User: The target is the Ecp2 effector protein domain-containing protein from the Fusarium sambucinum species complex.

Target sequence: MKLSLFLSAIGVSGTLADFTVFMTHHTSPATDFKNYQIHDATPRTWDEMKKMKRWAEKSDVSGSKVGVRCKGSGCGYMGPVRDIEQLEMHFTNNPLYHWTIYKDRNWGMYGRDGVKYGECEITTGNDFTVVSENDKVVGHRKFKCRTRFTAAQIASRN

Starting minibinder sequence: VFDDLTDDELYDALLKVYREPMEDEGPDVKTITLAGLQSYFRFHMDVNDIPQEEAVAAVRAAAQ

The two are predicted to dock like this:
Amino acid sequence: MKLSLFLSAIGVSGTLADFTVFMTHHTSPATDFKNYQIHDATPRTWDEMKKMKRWAEKSDVSGSKVGVRCKGSGCGYMGPVRDIEQLEMHFTNNPLYHWTIYKDRNWGMYGRDGVKYGECEITTGNDFTVVSENDKVVGHRKFKCRTRFTAAQIASRN
Amino acid sequence: VFDDLTDDELYDALLKVYREPMEDEGPDVKTITLAGLQSYFRFHMDVNDIPQEEAVAAVRAAAQ
Repeated sequence: MKLSLFLSAIGVSGTLADFTVFMTHHTSPATDFKNYQIHDATPRTWDEMKKMKRWAEKSDVSGSKVGVRCKGSGCGYMGPVRDIEQLEMHFTNNPLYHWTIYKDRNWGMYGRDGVKYGECEITTGNDFTVVSENDKVVGHRKFKCRTRFTAAQIASRN
Repeated sequence: VFDDLTDDELYDALLKVYREPMEDEGPDVKTITLAGLQSYFRFHMDVNDIPQEEAVAAVRAAAQ
């Protein structure tokens, strides 16, 4: 009974989805760069990772500037997630997919219109590592966000 | 594939084609080396399913 109630109380309902926010580190012999990705399930292969768009970290993601802005002392690649004060995610120029996670609002995810679109938490999920020839991508898990939108809807390259 | 271009010509052509996508999802444009640009060229083809002949043609057009 407790496990069943717990699963029901966590919102395993059919109307909500969740995605995980990762900070990714892509290395090759000639490159070393960091981005953000979102995934509905932790990728296990290069092909699963590459199906999703990735975004640069930027100091300004206003207007038409897609990307991710991170504020707080936790924003480093391996920084403690609890010390991230804000994560602004401008995924597309559809205003429905531009949200900010606020630490001081219980990790709530709010749109530019001030409406709450989801609830996030510091994830207990897994990091990932995927490789292809001379390239490696490591994804460090940051937040799990419960919302009605999937990563596939927002970020699929197809 | 670009043996007929000098390193400077190839760098400039690759940067012209790839500056914009690199600003959104790629390595740091300000510090990238020629080898880095060539790596990004291959990555960009892979994730966008771009045939090599099409990607090469875009770079050659930018070199002119």

All structures and binding effects discussed here come from computation rather than measurement.

How does a binder variant with Ala35 to Val and Tyr40 to Lys stack up against the starting design?

Advisor: It is predicted to fall far behind. In the starting design, these second-helix residues only graze the target, Ala35 at target Ala30 and Tyr40 at target Phe33. The variant has no reliable bound structure, so its contacts are unknown, and neither mutation can be singled out. The starting sequence remains the working design.

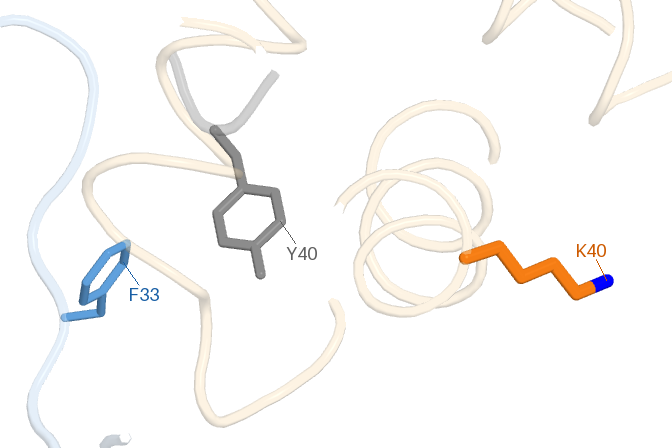
Tyr40 to Lys near target Phe33, with the variant laid onto the earlier pose, the old side chain gray, the new one orange and the target blue. These views use one predicted model apiece and draw its polar contacts as dashes; the text counts only contacts that most of the models share.

User: Does Ser39 to Asp, together with Met45 to Ala, weaken the interaction?

Advisor: No, the predicted interaction tightens greatly. In the second helix, Ser39 rests against target Thr31, whereas Asp39 fits against target Ser28 and Ala30, hydrogen bonding to the serine and to the alanine's backbone. A carboxylate suits such donors. Position 45 has no lasting contact either way, and binder Glu25 loses a backbone hydrogen bond to target Arg54. Asp39 offers a plausible explanation, but the two effects are not separated. Both mutations enter the working design.

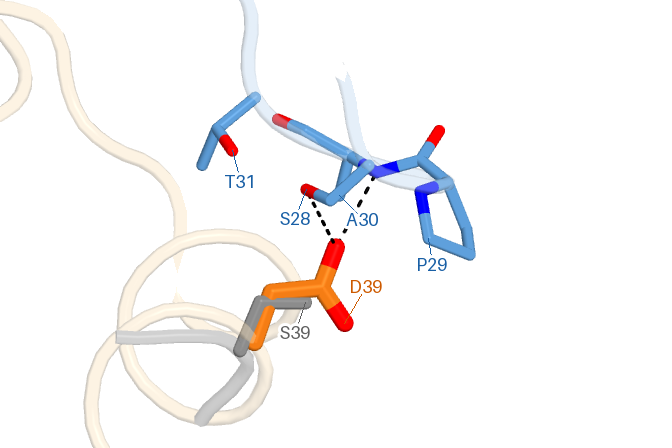
Ser39 to Asp beside target Ser28, Pro29, Ala30 and Thr31.

User: Say whether Asp39 to His raises binding.

Advisor: It doesn't; it lowers predicted binding. His39 touches target Thr31 and hydrogen bonds to target Asp135, but gives up the bonds to target Ser28 and Ala30. Binder Asp46 also loses hydrogen bonds to target Trp46 and Lys50, and binder Asp49 loses its salt bridge to that lysine. The new bond apparently cannot repay these losses, and Asp39 stays.

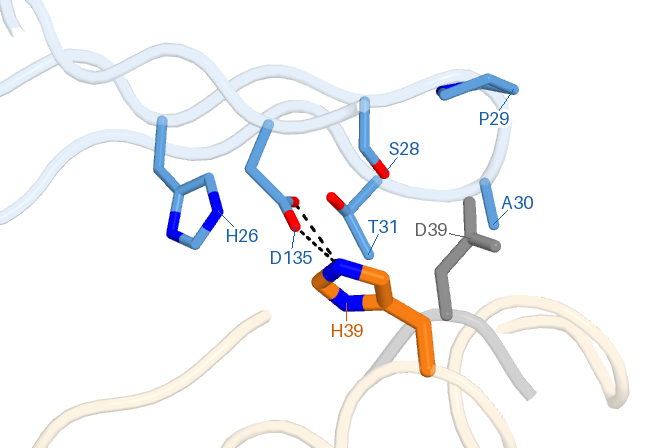
Asp39 to His with target residues including Ser28, Ala30, Thr31 and Asp135.

User: Does Pro27 to Val leave binding intact?

Advisor: Yes, and it improves it in the prediction. Pro27, in the loop after the first helix, lies against target Thr31 and Phe33, while Val27 keeps only Phe33. Binder Tyr40 now meets that ring too, binder Val47 shifts from target Arg157 to Arg54, and binder Asp24 loses a salt bridge to target Lys58. Better nonpolar cover for Phe33 may explain the gain. Val27 joins the working design.

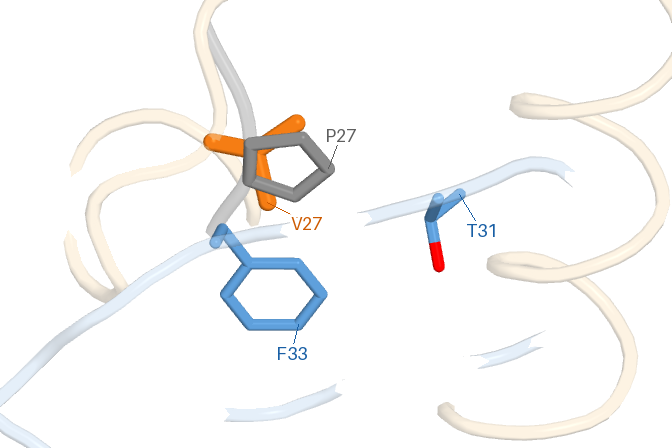
Pro27 to Val next to target Thr31 and Phe33.

User: Does Ala35 to Gly sacrifice binding strength?

Advisor: No, predicted strength is about preserved. Both residues only brush target Ala30, although binder Asp39 no longer sits snugly against it. The methyl group at position 35 seems to contribute little. With no clear gain, the working design keeps Ala35.

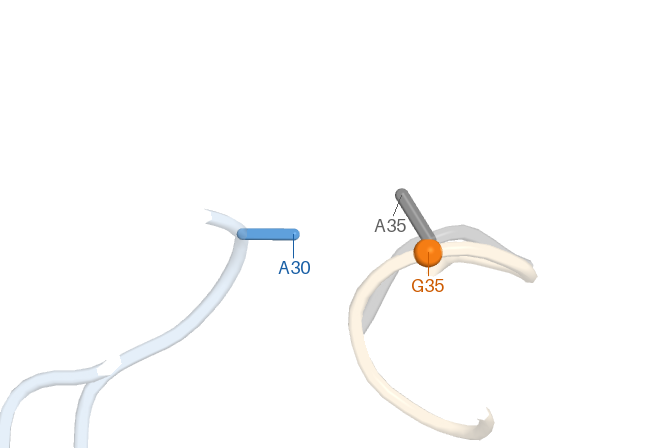
Ala35 to Gly opposite target Ala30.

User: Does the variant with Ile32 to His and Asp39 to Glu bind less well than the working design?

Advisor: Yes, it is expected to bind far less well. Ile32, in the binder's loop, skims target Thr31, and Asp39 bonds to target Ser28 and Ala30. No dependable arrangement emerges for the variant. Glutamate keeps the charge but may reach too far for those bonds, though His32 could equally be responsible. Neither mutation is kept.

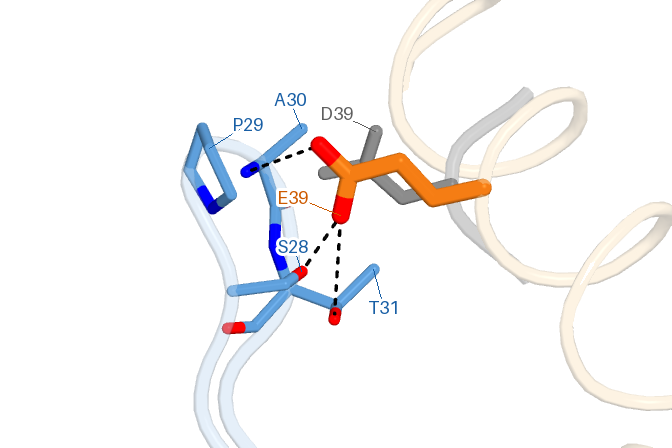
Asp39 to Glu beside target Ser28, Pro29, Ala30 and Thr31.

User: How does Glu25 to Gln with Ile32 to Val compare with the working design?

Advisor: It comes out far behind in predicted binding. Glu25, in the first helix, makes a backbone hydrogen bond to target Asn35 and lies along target Arg54, forming a salt bridge. The variant cannot be placed on the target with confidence. Neutral glutamine would forfeit the salt bridge, but shortening Ile32 near target Thr31 may also matter. Both mutations are dropped.

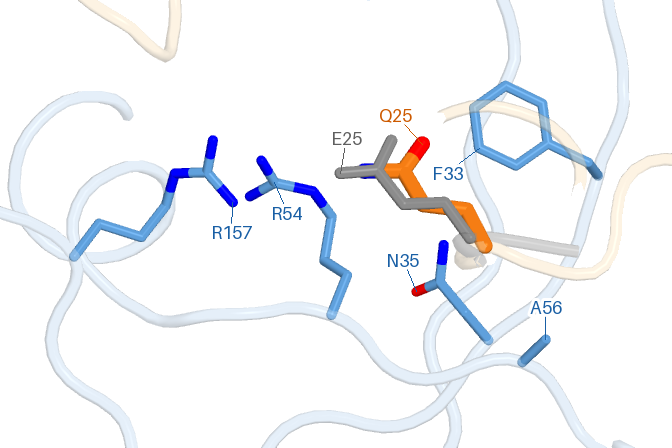
Glu25 to Gln, with the variant laid onto the earlier pose, near target Asn35, Arg54 and Arg157.

User: Does Met22 to Leu weaken the interaction?

Advisor: Yes, it sharply weakens the modelled interaction. Met22, in the first helix, has no persistent target contact, and Leu22 just grazes target Phe33. Elsewhere, binder Glu25 and Val47 lose their packing against target Arg54, and binder Asn48 loses a hydrogen bond to target Arg157. Branched leucine might alter how the helices sit, an indirect effect that the contacts cannot confirm. Met22 stays.

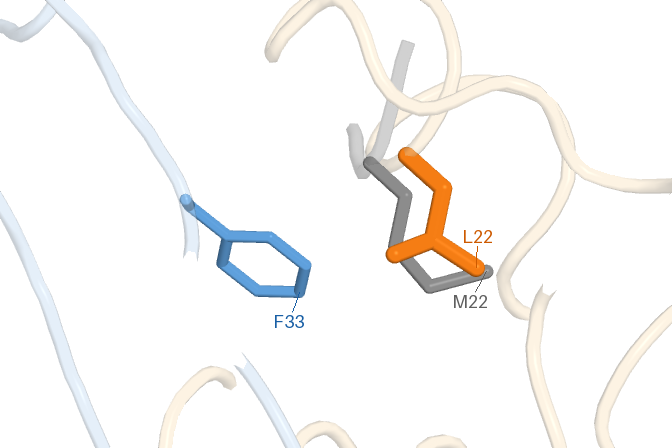
Met22 to Leu near target Phe33.

User: Does Gly26 to Ala raise binding?

Advisor: It doesn't; computed binding drops steeply. Gly26, in the binder's loop, lightly touches target Phe33, Lys34 and Ala56. Ala26 presses against Ala56, while binder Val47 moves from target Arg54 to Arg157 and binder Asn48 loses its bond to Arg157. This turn may need glycine's small size or its unusual backbone angles. Gly26 is retained.

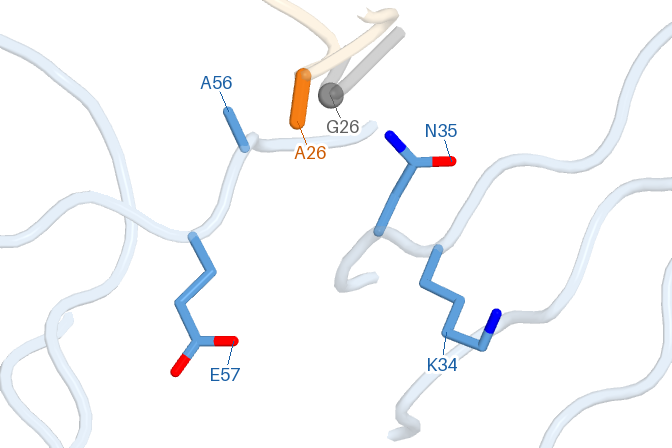
Gly26 to Ala among target Lys34, Asn35, Ala56 and Glu57.

User: Does Gly36 to Phe leave binding intact?

Advisor: No, it severely impairs predicted binding. Gly36, in the second helix, sits just within reach of target Ala30 and Thr31, and the variant yields no trustworthy complex. There is probably no room for an aromatic ring where the helix passes this target loop. Gly36 stays.

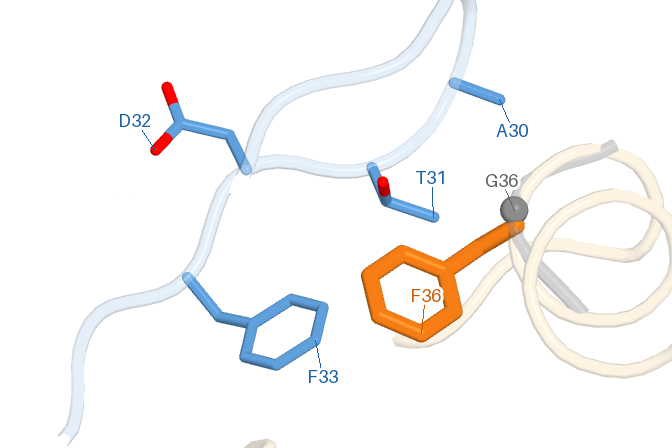
Gly36 to Phe facing target Ala30, Thr31, Asp32 and Phe33.

User: Does Asp24 to Gly cost binding strength?

Advisor: No, modelled strength holds about steady. Both residues at this first-helix position form a backbone-to-backbone hydrogen bond with target Ala56, which may be why the side chain is dispensable. Some contacts elsewhere slip, including binder Tyr40 with target Phe33 and binder Asn48 with target Arg157, at no evident cost. The working design keeps Asp24.

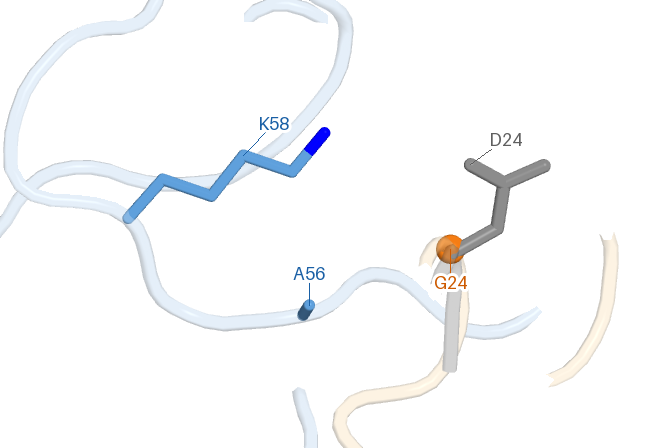
Asp24 to Gly beside target Ala56 and Lys58.

User: Does the Glu25 to Leu variant bind less well?

Advisor: Yes, far less well, according to the prediction. Leu25 keeps the backbone bond to target Asn35 and the packing against target Arg54, and it adds contact with target Phe33. It cannot form the salt bridge to Arg54, however, which suggests that charge is worth more here than extra nonpolar contact. Glu25 remains.

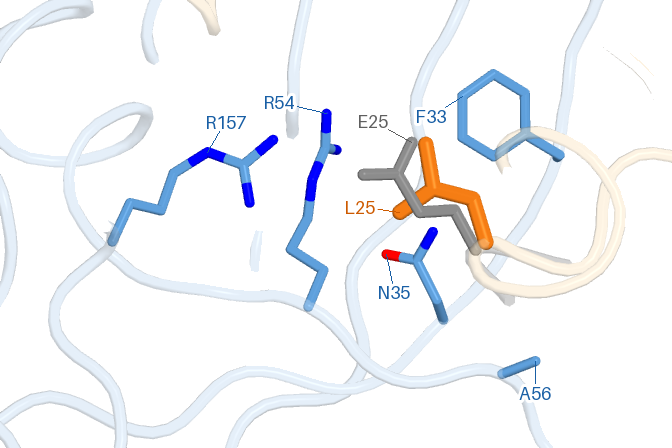
Glu25 to Leu with target residues including Phe33, Asn35 and Arg54.

User: How does Asp49 to Gln stack up against the working design?

Advisor: The two are roughly level in predicted binding. Asp49, in the loop after the second helix, forms a salt bridge with target Lys50, whereas Gln49 finds no regular partner. Binder Asp46 also loses its backbone bond to that lysine. The bridge seems expendable, perhaps because Asp46 still offers a negative charge nearby. Asp49 is kept.

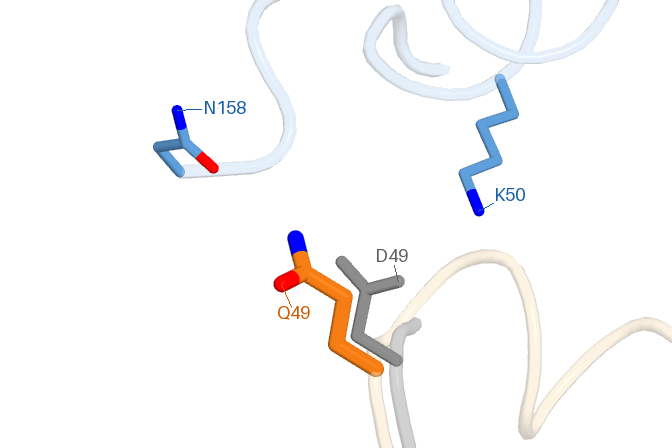
Asp49 to Gln near target Lys50 and Asn158.

User: Does Glu25 to Ser weaken the interaction?

Advisor: Yes, the computed interaction is weaker. Ser25 retains the backbone bond to target Asn35 but loses both the packing and the salt bridge with target Arg54. This again points to the charge, although the contacts do not explain why serine costs less than leucine. Glu25 stays.

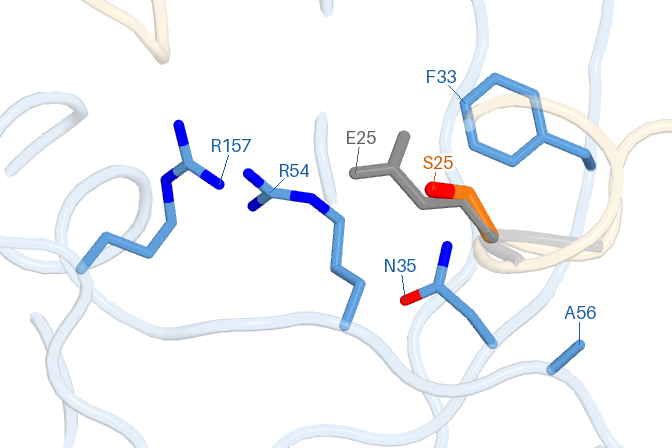
Glu25 to Ser with target residues including Asn35, Arg54 and Arg157.

User: Say whether Ile32 to Thr plus Asn48 to Ala raises binding.

Advisor: It doesn't; the pair lowers predicted binding a great deal. Thr32 lacks isoleucine's faint contact with target Thr31, and Ala48, at the end of the second helix, lacks asparagine's hydrogen bond to target Arg157. Binder Tyr40 and Val47 also come away from target Phe33 and Arg54, respectively. Either mutation could be responsible, and neither is carried forward.

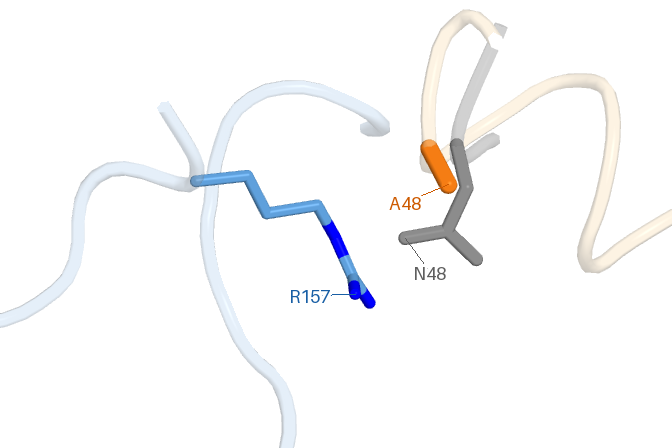
Asn48 to Ala next to target Arg157.

User: Does Ala35 to Ile leave binding intact?

Advisor: No, it is predicted to impair binding. Ile35 makes fuller contact with target Ala30 than alanine does, yet more contact need not mean a better fit. Since glycine is tolerated here, a bulky, branched side chain may crowd the target loop or suit the helix less well. Ala35 stays.

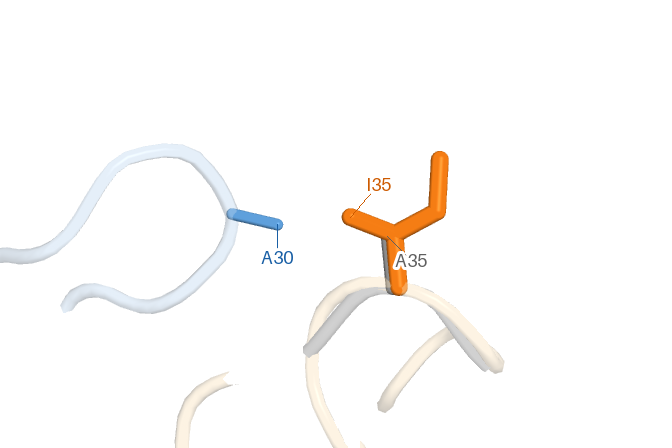
Ala35 to Ile opposite target Ala30.

User: Does Tyr40 to Phe sacrifice binding strength?

Advisor: No, expected strength is essentially preserved. Either ring rests on target Phe33, so the hydroxyl appears unnecessary. Binder Glu25 and Phe43 gain contact with Phe33, and Glu25 adds a hydrogen bond to target Asn35, without a clear benefit. The working design retains Tyr40.

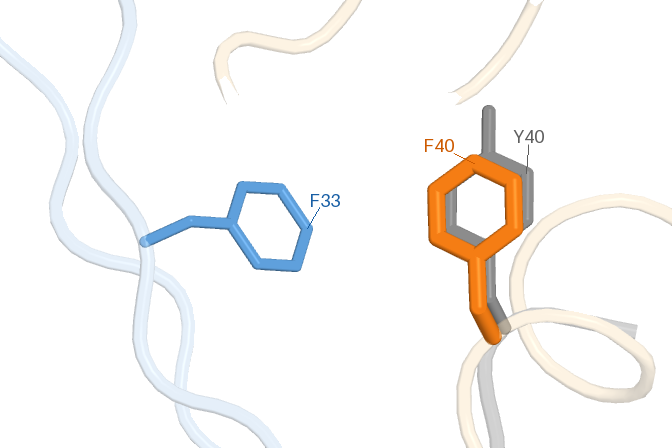
Tyr40 to Phe beside target Phe33.

User: Does the Val47 to Ala variant bind less well than the working design?

Advisor: No, it is predicted to bind better. Val47, late in the second helix, lies against target Lys50 and Arg54, while Ala47 meets target Arg157. Binder Asp46 gains packing against Lys50, although binder Asn48 loses its bond to Arg157. The smaller side chain may let the helix settle more comfortably among these long, basic residues. Ala47 joins the working design.

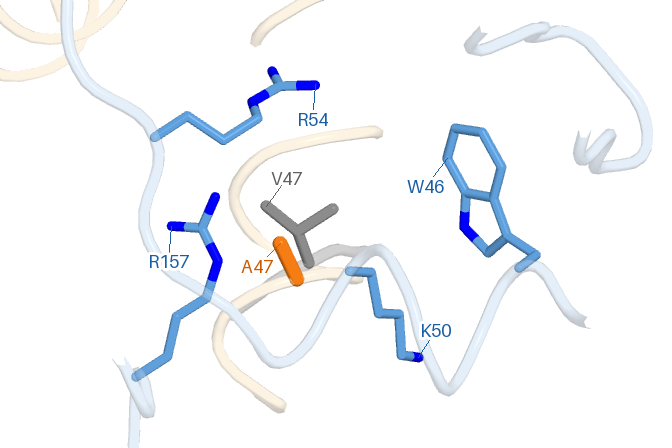
Val47 to Ala among target Trp46, Lys50, Arg54 and Arg157.

User: Where does Glu25 to Trp stand against the working design?

Advisor: Far behind it in computed binding. Glu25 now forms salt bridges with both target Arg54 and Arg157. Trp25 keeps the backbone bond to target Asn35 and leans on Arg54, but both bridges vanish, as does binder Ala47's contact with Arg157. A large ring apparently cannot replace the charge, so Glu25 stays.

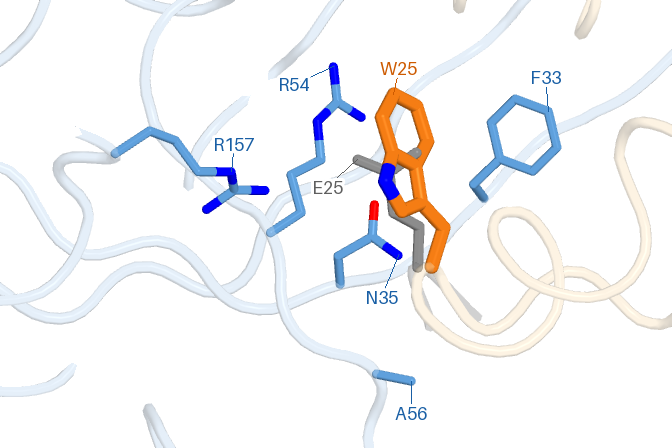
Glu25 to Trp with target residues including Asn35, Arg54 and Arg157.

User: Which design is best overall, and what does this target want from a binder?

Advisor: The best design carries Pro27 to Val, Ser39 to Asp, Met45 to Ala and Val47 to Ala. It is predicted to bind far better than the start, with a confidently modelled interface.

Final sequence: VFDDLTDDELYDALLKVYREPMEDEGVDVKTITLAGLQDYFRFHADANDIPQEEAVAAVRAAAQ

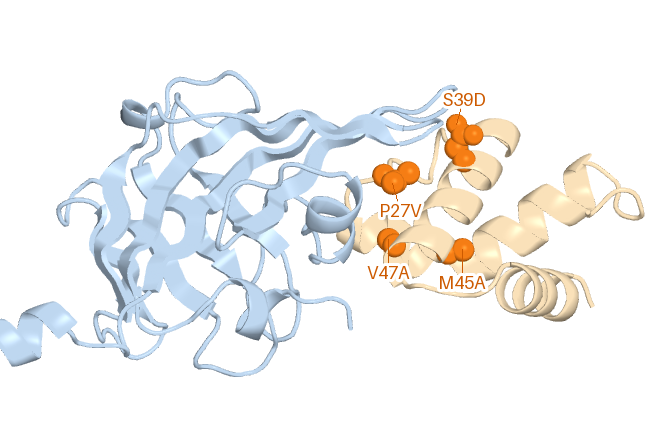
The final complex, with the target pale blue, the binder pale orange and the side chains that differ from the start as orange spheres.

The predictions favor acidic side chains at binder positions 25 and 39. Glu25 pairs with target Arg54 and Arg157, and the short Asp39 hydrogen bonds to target Ser28 and Ala30, though its gain over serine is only seen alongside Ala45. They also favor nonpolar cover for target Phe33, from valine at 27 and an aromatic ring at 40, and a small alanine at 47.

Binder Phe43 lies against target His26, Trp46 and Arg54, and binder Asp46 bonds to target Trp46 and Lys50. Both appear central, but no variant tests them. The side chains of binder Asp24 and Asp49 seem to matter little.

For predicted binding, avoid removing the charge at binder position 25, putting histidine at 39 or leucine at 22, and adding bulk at Gly26, Ala35 or Gly36. Binder Ile32 deserves caution too: every variant that changes it fares far worse, although each also carries a second mutation.